Interviewer: Which surface does the binder cover? The target is a transcriptional repressor from Clostridia: MWSSEDMIQELRNRGKRITKQRKIMVDVIAAKRTGDFKEIYYEISKKDPAIGQATVYRMLLTLEEIGAIQRIQGYVVNDNYSCISA

The starting binder is a nanobody, numbered sequentially along its chain: QVQLQESGGGLVQSGGSLRLSCAASRNILDFIGIGWYRQAPGNQRELVASIFSDGEILYVDSVKGRFTISRDIAENTVYLQMNSLNPEDTAVYYCKGLLSLRLGDYAYWGKGTQVTVSS

Modelled complex:
């Protein structure tokens, strides 16, 4: 199971600089464990309103690519934002 | 009603090229991101590339240097130029768009277009 530090380490391994904004986004995502895009964006924007929707979406797609975000097996509510749970 | 329609798929020999188009029924700048996913038989649908409303682009490592995503805002179309294709690129390619939250919180998918790369 990926912690916030695991996500950060993998982003560094892929050559990403860990900015304050990236740390905030990763910390929120790891702490929530699940959520749709709107819920995640709302929590991130409370911590830093300068982080825009496209920036949050790009982080989610990046985390999906590296395998940090994964689908929970079994029955899940299908109308939640499934790109997080891939 | 929002629609995304892919075109440009087909059969091509290894080393060949294809250009996919994703035509949107609305202004593509209303999406915070539009991109391409692909699904081979027996696999999960995986990200290929995305272009975001702020102009940033994301490619997955397996396609970097071979695929190019671009857009034509006036034509409401996003493109995927696929070069140096190999059989592992064989999949159904889907266009996906996520609307800005002010317009809704919906993700939209096209019906998909088949790309088959023969050896």
């Amino acid at each position: 199971m990926w912690s916030s530090e695991d996500m950060i380490q993998e982003l560094r391994n892929r050559g990403k600089r860990i900015t304050k904004q990236r740390k905030i986004m990763v910390d929120v995502i790891a702490a929530k464990r699940t959520g749709d895009f709107k819920e995640i964006y709302y929590e991130i924007s409370k911590k830093d309103p300068a982080i825009g929707q496209a920036t949050v979406y790009r982080m989610l797609l990046t985390l999906e690519e590296i395998g940090a975000i994964q689908r929970i097996q079994g029955y899940v509510v299908n109308d939640n934002y499934s790109c997080i749970s891939a | 009603q929002v629609q995304l329609q892919e075109s440009g798929g087909g059969l091509v020999q290894s080393g060949g090229s294809l250009r996919l188009s994703c035509a949107a029924s609305r202004n593509i700048l209303d999406f915070i991101g539009i991109g391409w996913y692909r699904q081979a038989p027996g696999n999960q649908r995986e990200l290929v590339a995305s272009i975001f409303s702020d102009g940033e682009i994301l490619y997955v490592d397996s396609v970097k240097g071979r695929f190019t995503i671009s857009r034509d805002i006036a034509e409401n179309t996003v493109y995927l130029q696929m070069n140096s294709l190999n059989p592992e690129d064989t999949a159904v390619y889907y266009c996906k768009g996520l609307l800005s939250l002010r317009l809704g919180d919906y993700a939209y998918w096209g019906k998909g277009t088949q790309v088959t790369v023969s050896s």

Designer: A mostly helical face, where the target's F37, Y41, Y57 and L61 lie among polar residues such as K38, Q53, R58 and E65. All structures and binding outcomes here come from computation, with nothing measured. Each mutant is compared with the reference, the best design so far.

Interviewer: Binder L101, in CDR3, rests against target F37, K38, Y41 and Q53. Verdict on L101A?

Designer: Predicted to be detrimental. Alanine keeps F37, K38 and a backbone hydrogen bond to Q53, but no longer packs against Y41 or Q53. It is probably too short to cover this patch.

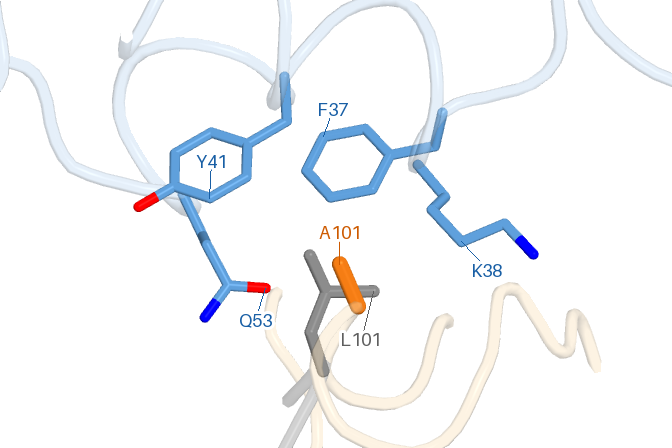
L101A, with the old side chain gray, the new one orange, and target F37, K38, Y41 and Q53 blue. These views use one predicted model apiece and draw its polar contacts as dashes; the discussion ignores those that don't recur across predictions.

Interviewer: Binder Y59, in CDR2, only grazes target E65. Say whether Y59I raises binding.

Designer: It does, in the prediction, and it enters the reference. Isoleucine still just brushes E65, but the neighboring binder L58 now reaches target T62, so the benefit may be indirect.

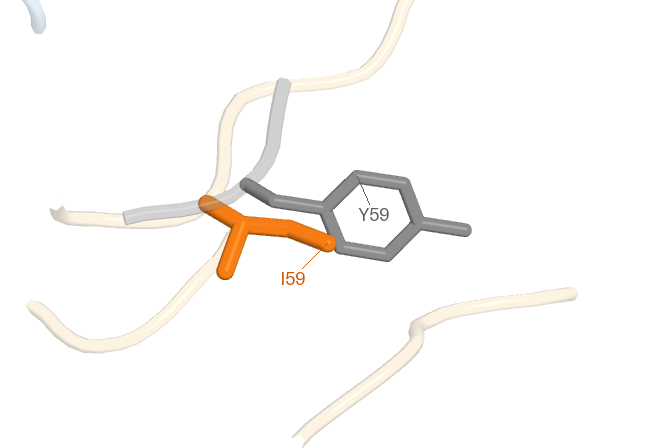
Y59I, with no target residue close enough to draw.

Interviewer: Binder K96, in CDR3, sits near the like-charged target R71, and L101 now also touches target Y42. Is the K96S, L101A mutant a weaker or stronger partner?

Designer: Much weaker, the model suggests. The binder shifts, S96 hardly meets R71, and A101 keeps only F37 and its backbone bond to Q53. New hydrogen bonds, from binder Y37 to R71 and binder D105 to the target's K38 backbone, don't compensate. Losing the leucine probably contributes, though serine's share is unknown.

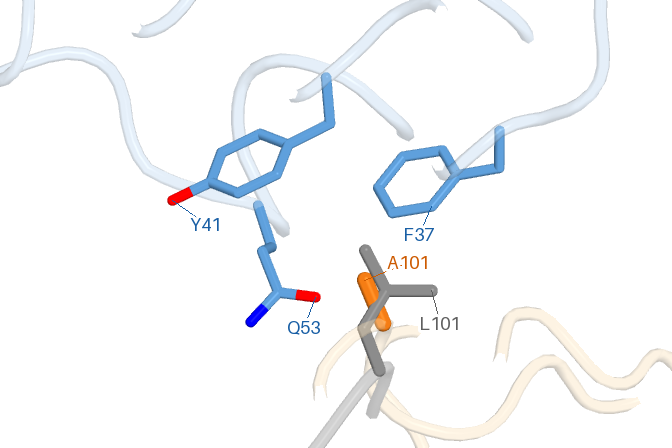
L101A with target F37, Y41 and Q53, the old binder laid onto the new pose.

Interviewer: Binder L58, in CDR2, lies against target L61 and T62. Verdict on L58Q?

Designer: Strongly detrimental, as modelled. Glutamine keeps L61 and hydrogen-bonds to target E65, but loses T62, while binder E56 comes off target R58. A polar bond seems a poor trade for leucine's nonpolar fit.

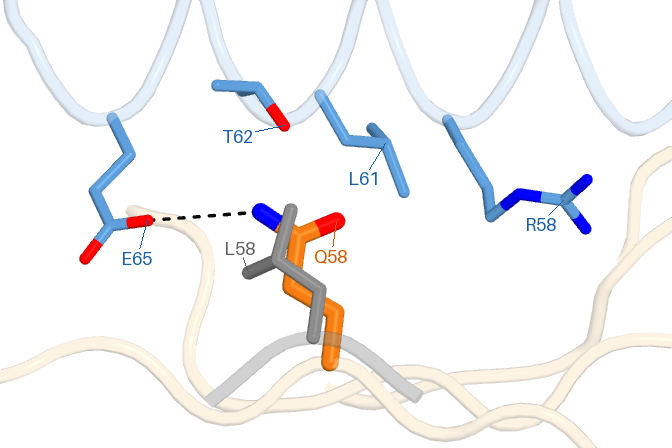
L58Q with target R58, L61, T62 and E65.

Interviewer: Return to binder K96, beside target R71, and L101, on the aromatic patch. Say whether K96H with L101M raises binding.

Designer: It doesn't; predicted binding falls. H96 hydrogen-bonds to target Y57 and R71, and binder Y37 also bonds to R71, but methionine loses target Y42. Leucine's branched shape may fit better, though the two effects can't be separated.

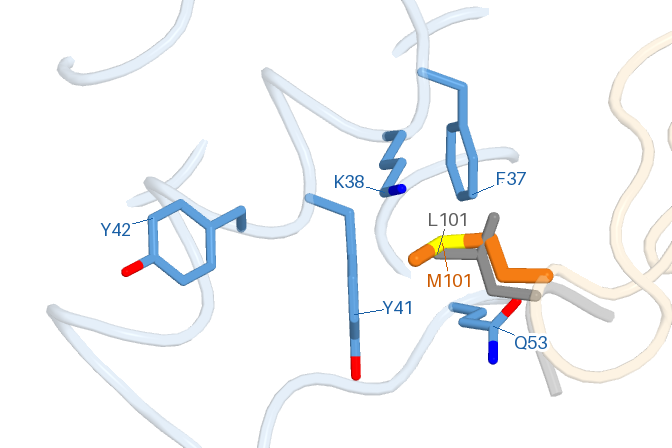
L101M with target F37, K38, Y41, Y42 and Q53.

Interviewer: Binder F52, in CDR2, nestles among target Y57, R58 and L61. Is the F52Y mutant weaker or stronger?

Designer: Far weaker by prediction, with no reliable placement on the target. Tyrosine adds only a hydroxyl, so I infer a snug site with no room or bonding partner for it.

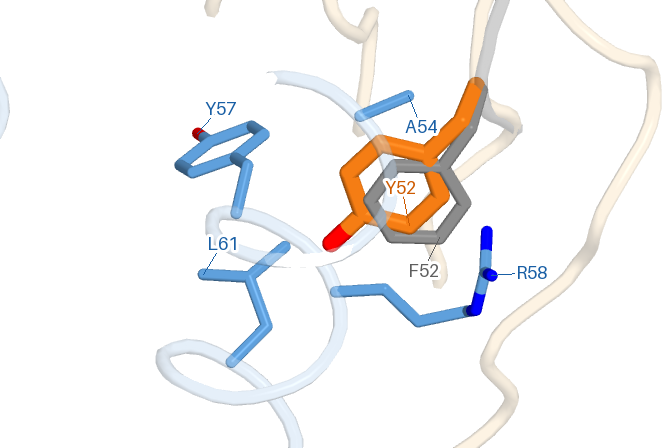
F52Y laid onto the earlier pose, with target A54, Y57, R58 and L61.

Interviewer: Binder G33, in CDR1, skims target Y57, which F52 also contacts. Verdict on G33L with F52Y?

Designer: Computed to be highly detrimental, again without a dependable pose. F52Y does that alone, so we learn only that leucine fails to rescue it.

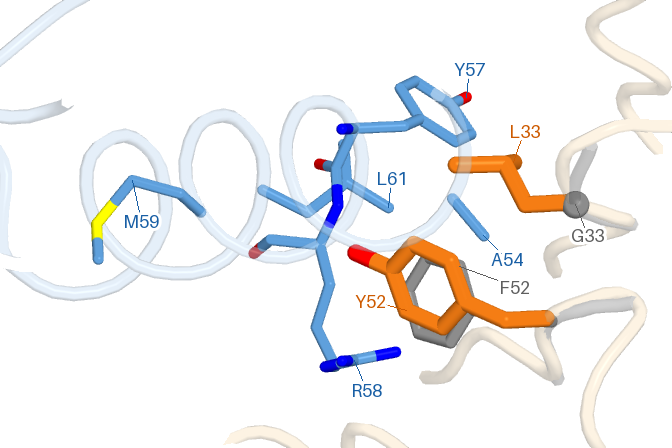
G33L and F52Y laid onto the earlier pose, with target A54, Y57, R58, M59 and L61.

Interviewer: Binder I32, in CDR1, contacts target F37, Q53 and Y57, while E56, in CDR2, leans on target R58. Say whether I32V with E56S raises binding.

Designer: It doesn't; expected binding drops sharply, and the model can't settle on a complex. Both side chains get shorter, which could thin the packing, but this pair alone doesn't show which matters.

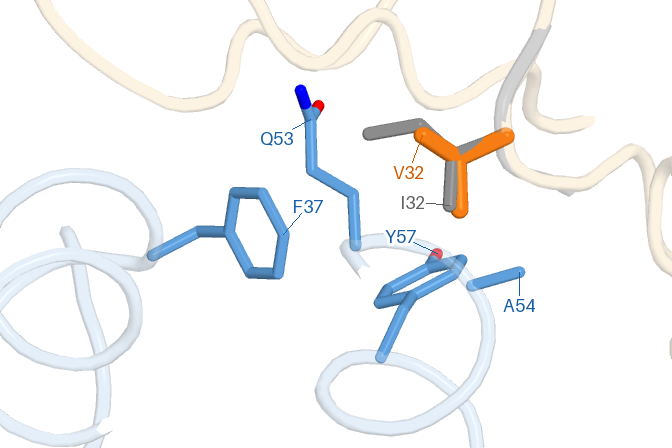
I32V laid onto the earlier pose, with target F37, Q53, A54 and Y57.

Interviewer: In CDR2, binder S50 lightly touches target L61, and S53 target A54. Is the S50K, S53G mutant weaker or stronger?

Designer: Much weaker, the prediction says, and its position is uncertain. Lysine may crowd a long, charged chain against nonpolar L61, or glycine may loosen the loop.

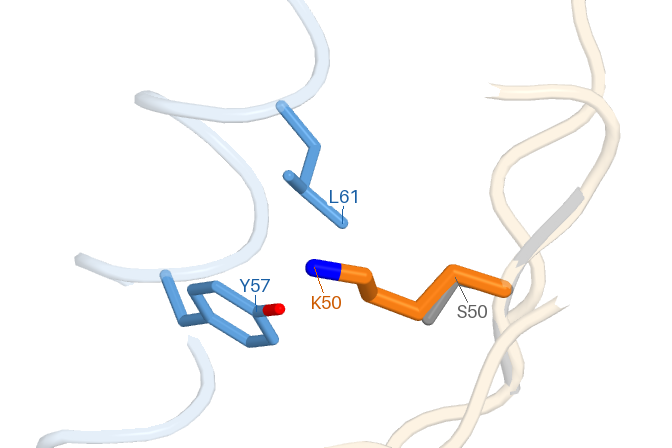
S50K laid onto the earlier pose, with target Y57 and L61.

Interviewer: Binder I32 and L101 share target F37 and Q53. Verdict on I32D with L101Y?

Designer: Severely detrimental in the model, which finds no convincing pose. Aspartate would put charge against aromatic rings, and tyrosine might overfill leucine's place. Either could be responsible.

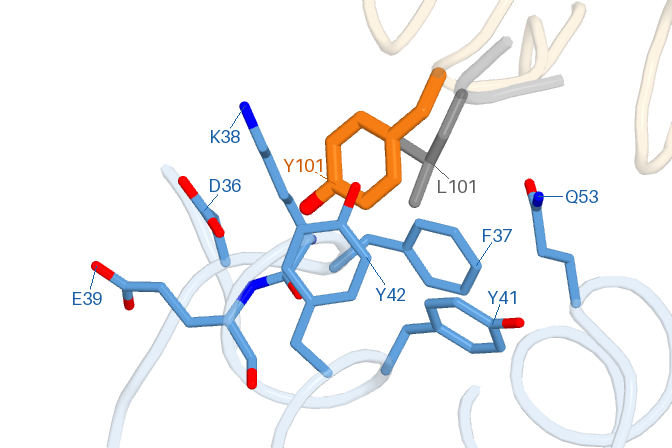
L101Y laid onto the earlier pose, with nearby target residues including F37, Y41, Y42 and Q53.

Interviewer: Consider binder I32, by target F37 and Y57, and E56, on target R58. Say whether I32W with E56Y raises binding.

Designer: It doesn't; it is predicted to lower it greatly. No trustworthy complex emerges. The large rings may not fit, and an acidic charge near R58 also disappears.

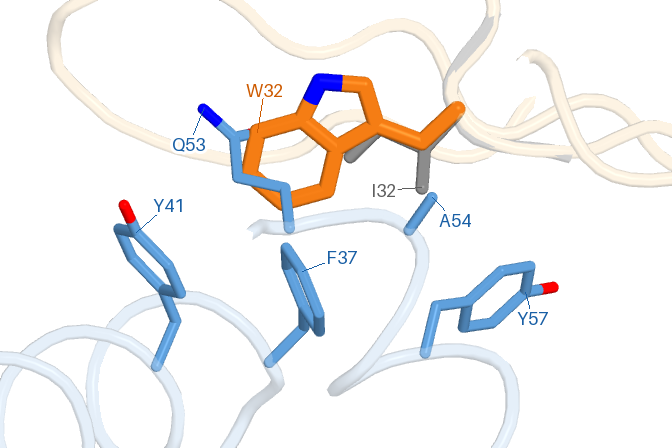
I32W laid onto the earlier pose, with target F37, Y41, Q53, A54 and Y57.

Interviewer: Binder E56 has just that one partner, target R58. Is the E56Q mutant weaker or stronger?

Designer: Apparently neither, as computed, so the reference stays. Glutamine still lies along R58 and adds a hydrogen bond to it. The negative charge looks dispensable when length and polarity are preserved.

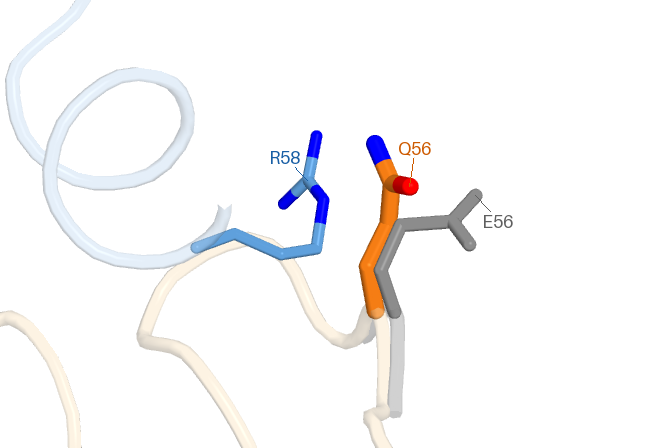
E56Q with target R58.

Interviewer: In CDR3, binder L98 covers target F37 and Y57, and L101 the adjoining patch. Verdict on L98Y with L101W?

Designer: Predicted to be very detrimental, with no well-defined docking. An aromatic surface doesn't necessarily welcome more rings. One or both may be too bulky for spaces that leucine fills.

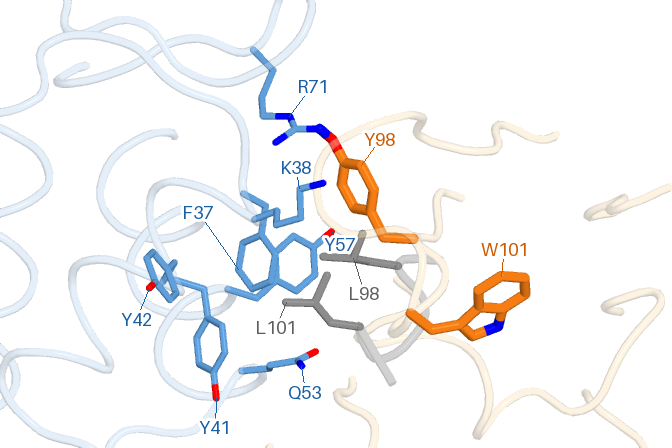
L98Y and L101W with target F37, K38, Y41, Y42, Q53, Y57 and R71.

Interviewer: Binder G33 borders target Y57, and E56 meets target R58. Say whether G33Y with E56L raises binding.

Designer: It doesn't; modelled binding falls steeply and the pose is unresolved. Tyrosine may clash where glycine had no side chain, and leucine can't hydrogen-bond to R58. Neither is tested alone.

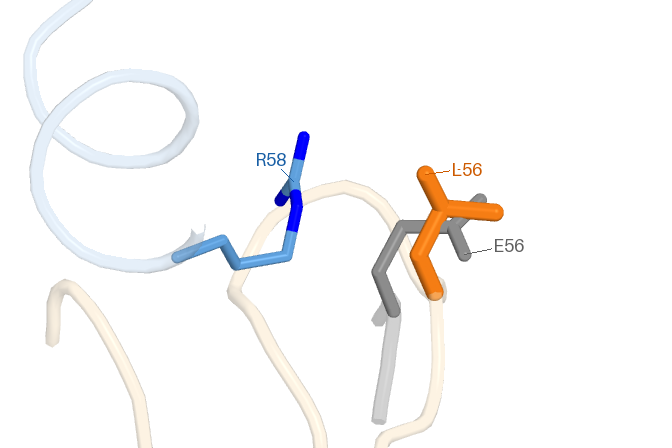
E56L with target R58.

Interviewer: Binder D105, in CDR3, contacts target K38 near the like-charged target D36. Pair D105T with E56Q, at target R58. Weaker or stronger?

Designer: Weaker, the model indicates. Q56 again bonds to R58, and T105 settles against target F37, while binder L101 loses F37, K38 and Y41. Since E56Q alone is neutral, threonine is the likelier cause, perhaps by displacing the leucine.

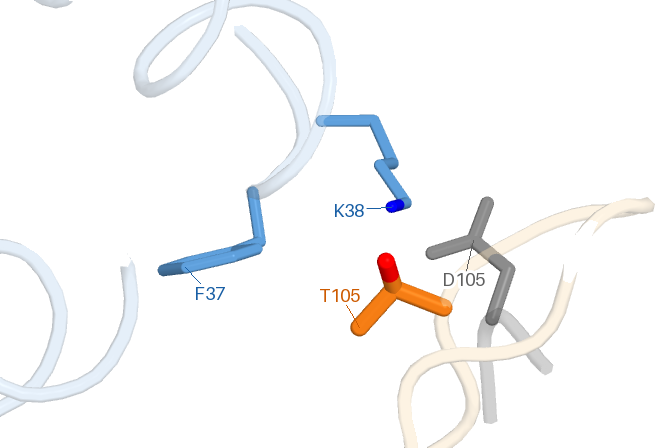
D105T with target F37 and K38.

Interviewer: Back to binder F52, among target Y57, R58 and L61. Verdict on F52W?

Designer: Heavily detrimental by prediction, leaving no credible pose. Both larger aromatics now fare badly, supporting the idea of a site sized for phenylalanine.

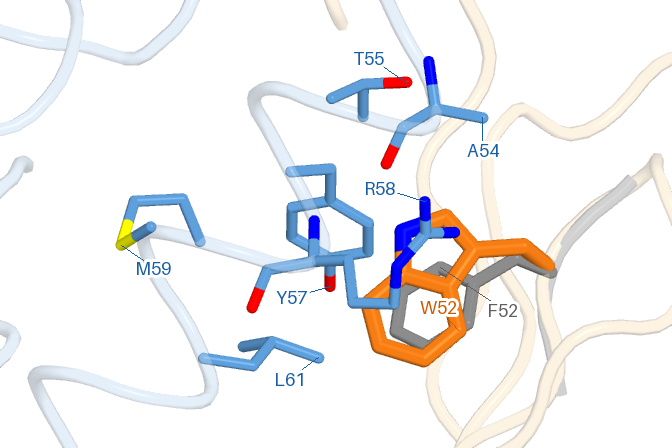
F52W laid onto the earlier pose, with nearby target residues including Y57, R58 and L61.

Interviewer: Binder I57, in CDR2, has no lasting target contact, and D105 lies by target K38 and D36. Say whether I57T with D105S raises binding.

Designer: It does, according to the model, and both join the reference. T57 stays clear of the target, while S105 merely brushes F37 and K38. Serine may relieve repulsion from D36 without intruding as threonine seems to, but I57T could also contribute.

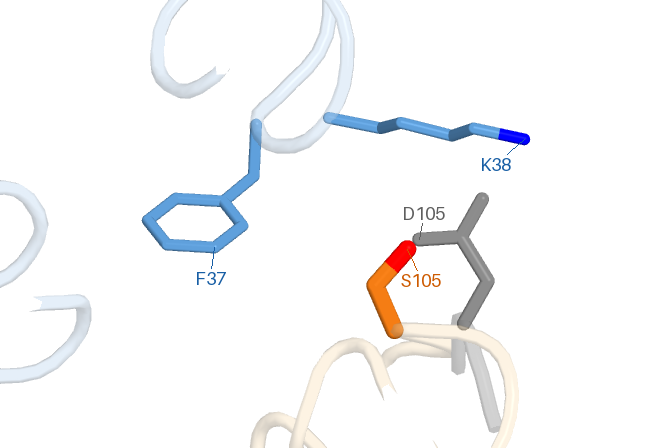
D105S with target F37 and K38.

Interviewer: Binder L58 rests on target L61 and T62, and S100, in CDR3, grazes target Q53. Is the L58H, S100Y mutant weaker or stronger?

Designer: Far weaker, it is predicted, with no secure placement. Histidine, like glutamine, brings polarity to a spot that seems to prefer leucine, although tyrosine's bulk might also interfere.

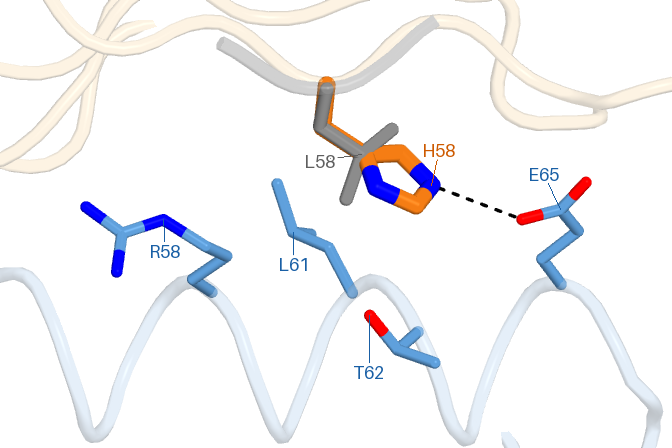
L58H with target R58, L61, T62 and E65.

Interviewer: Binder I32 now touches target F37, Q53, A54 and Y57, while A107, in CDR3, has no persistent contact. Verdict on I32V with A107D?

Designer: Predicted to be beneficial, and both are carried forward. Valine keeps all four partners, D107 stays off the target, and binder L101 regains target Y42. The contacts don't reveal which substitution helps. Valine is evidently tolerated here, which casts suspicion on E56S in the earlier pair, though the reference has changed since.

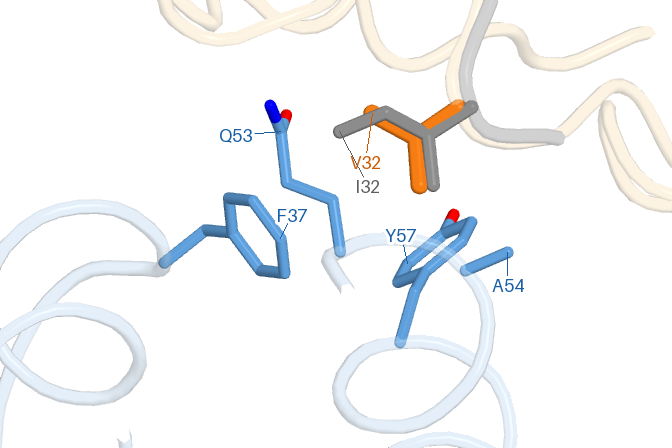
I32V with target F37, Q53, A54 and Y57.

Interviewer: Which design comes out best overall?

Designer: The one combining I32V, I57T, Y59I, D105S and A107D: QVQLQESGGGLVQSGGSLRLSCAASRNILDFVGIGWYRQAPGNQRELVASIFSDGETLIVDSVKGRFTISRDIAENTVYLQMNSLNPEDTAVYYCKGLLSLRLGSYDYWGKGTQVTVSS

Its predicted binding is far better than the starting design's, and its interface is modelled with confidence.

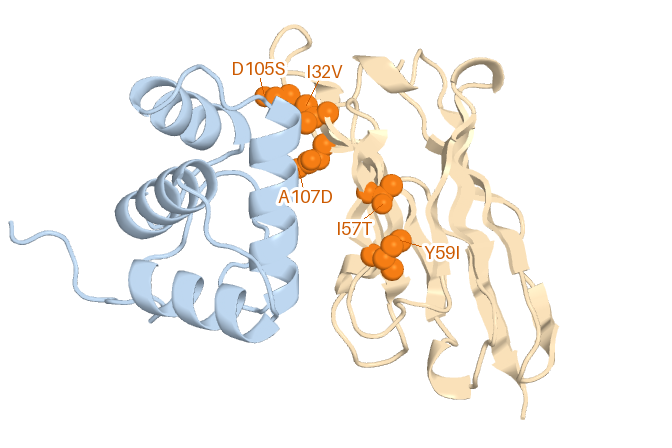
The final complex, target pale blue and binder pale orange, with side chains that differ from the start as orange spheres.

Interviewer: What does this target want from a binder?

Designer: The predictions favor closely fitting nonpolar side chains at the center. Binder V32, L98 and L101 surround target F37, with L101 reaching Y41 and Y42 and bonding to Q53 through its backbone. Binder F52 fits among target Y57, R58 and L61, while binder L47 and L58 also cover L61. At target R58, binder D54 makes a salt bridge, and position 56 accepts glutamate or glutamine.

The gains come with small adjustments, mostly at the edges, including a design with serine at binder position 105. The predictions argue against enlarging F52, shortening L101 or making L58 polar and, less certainly because those substitutions come in pairs, against adding bulk or charge to the central contacts. Extra hydrogen bonds don't appear to repay lost packing.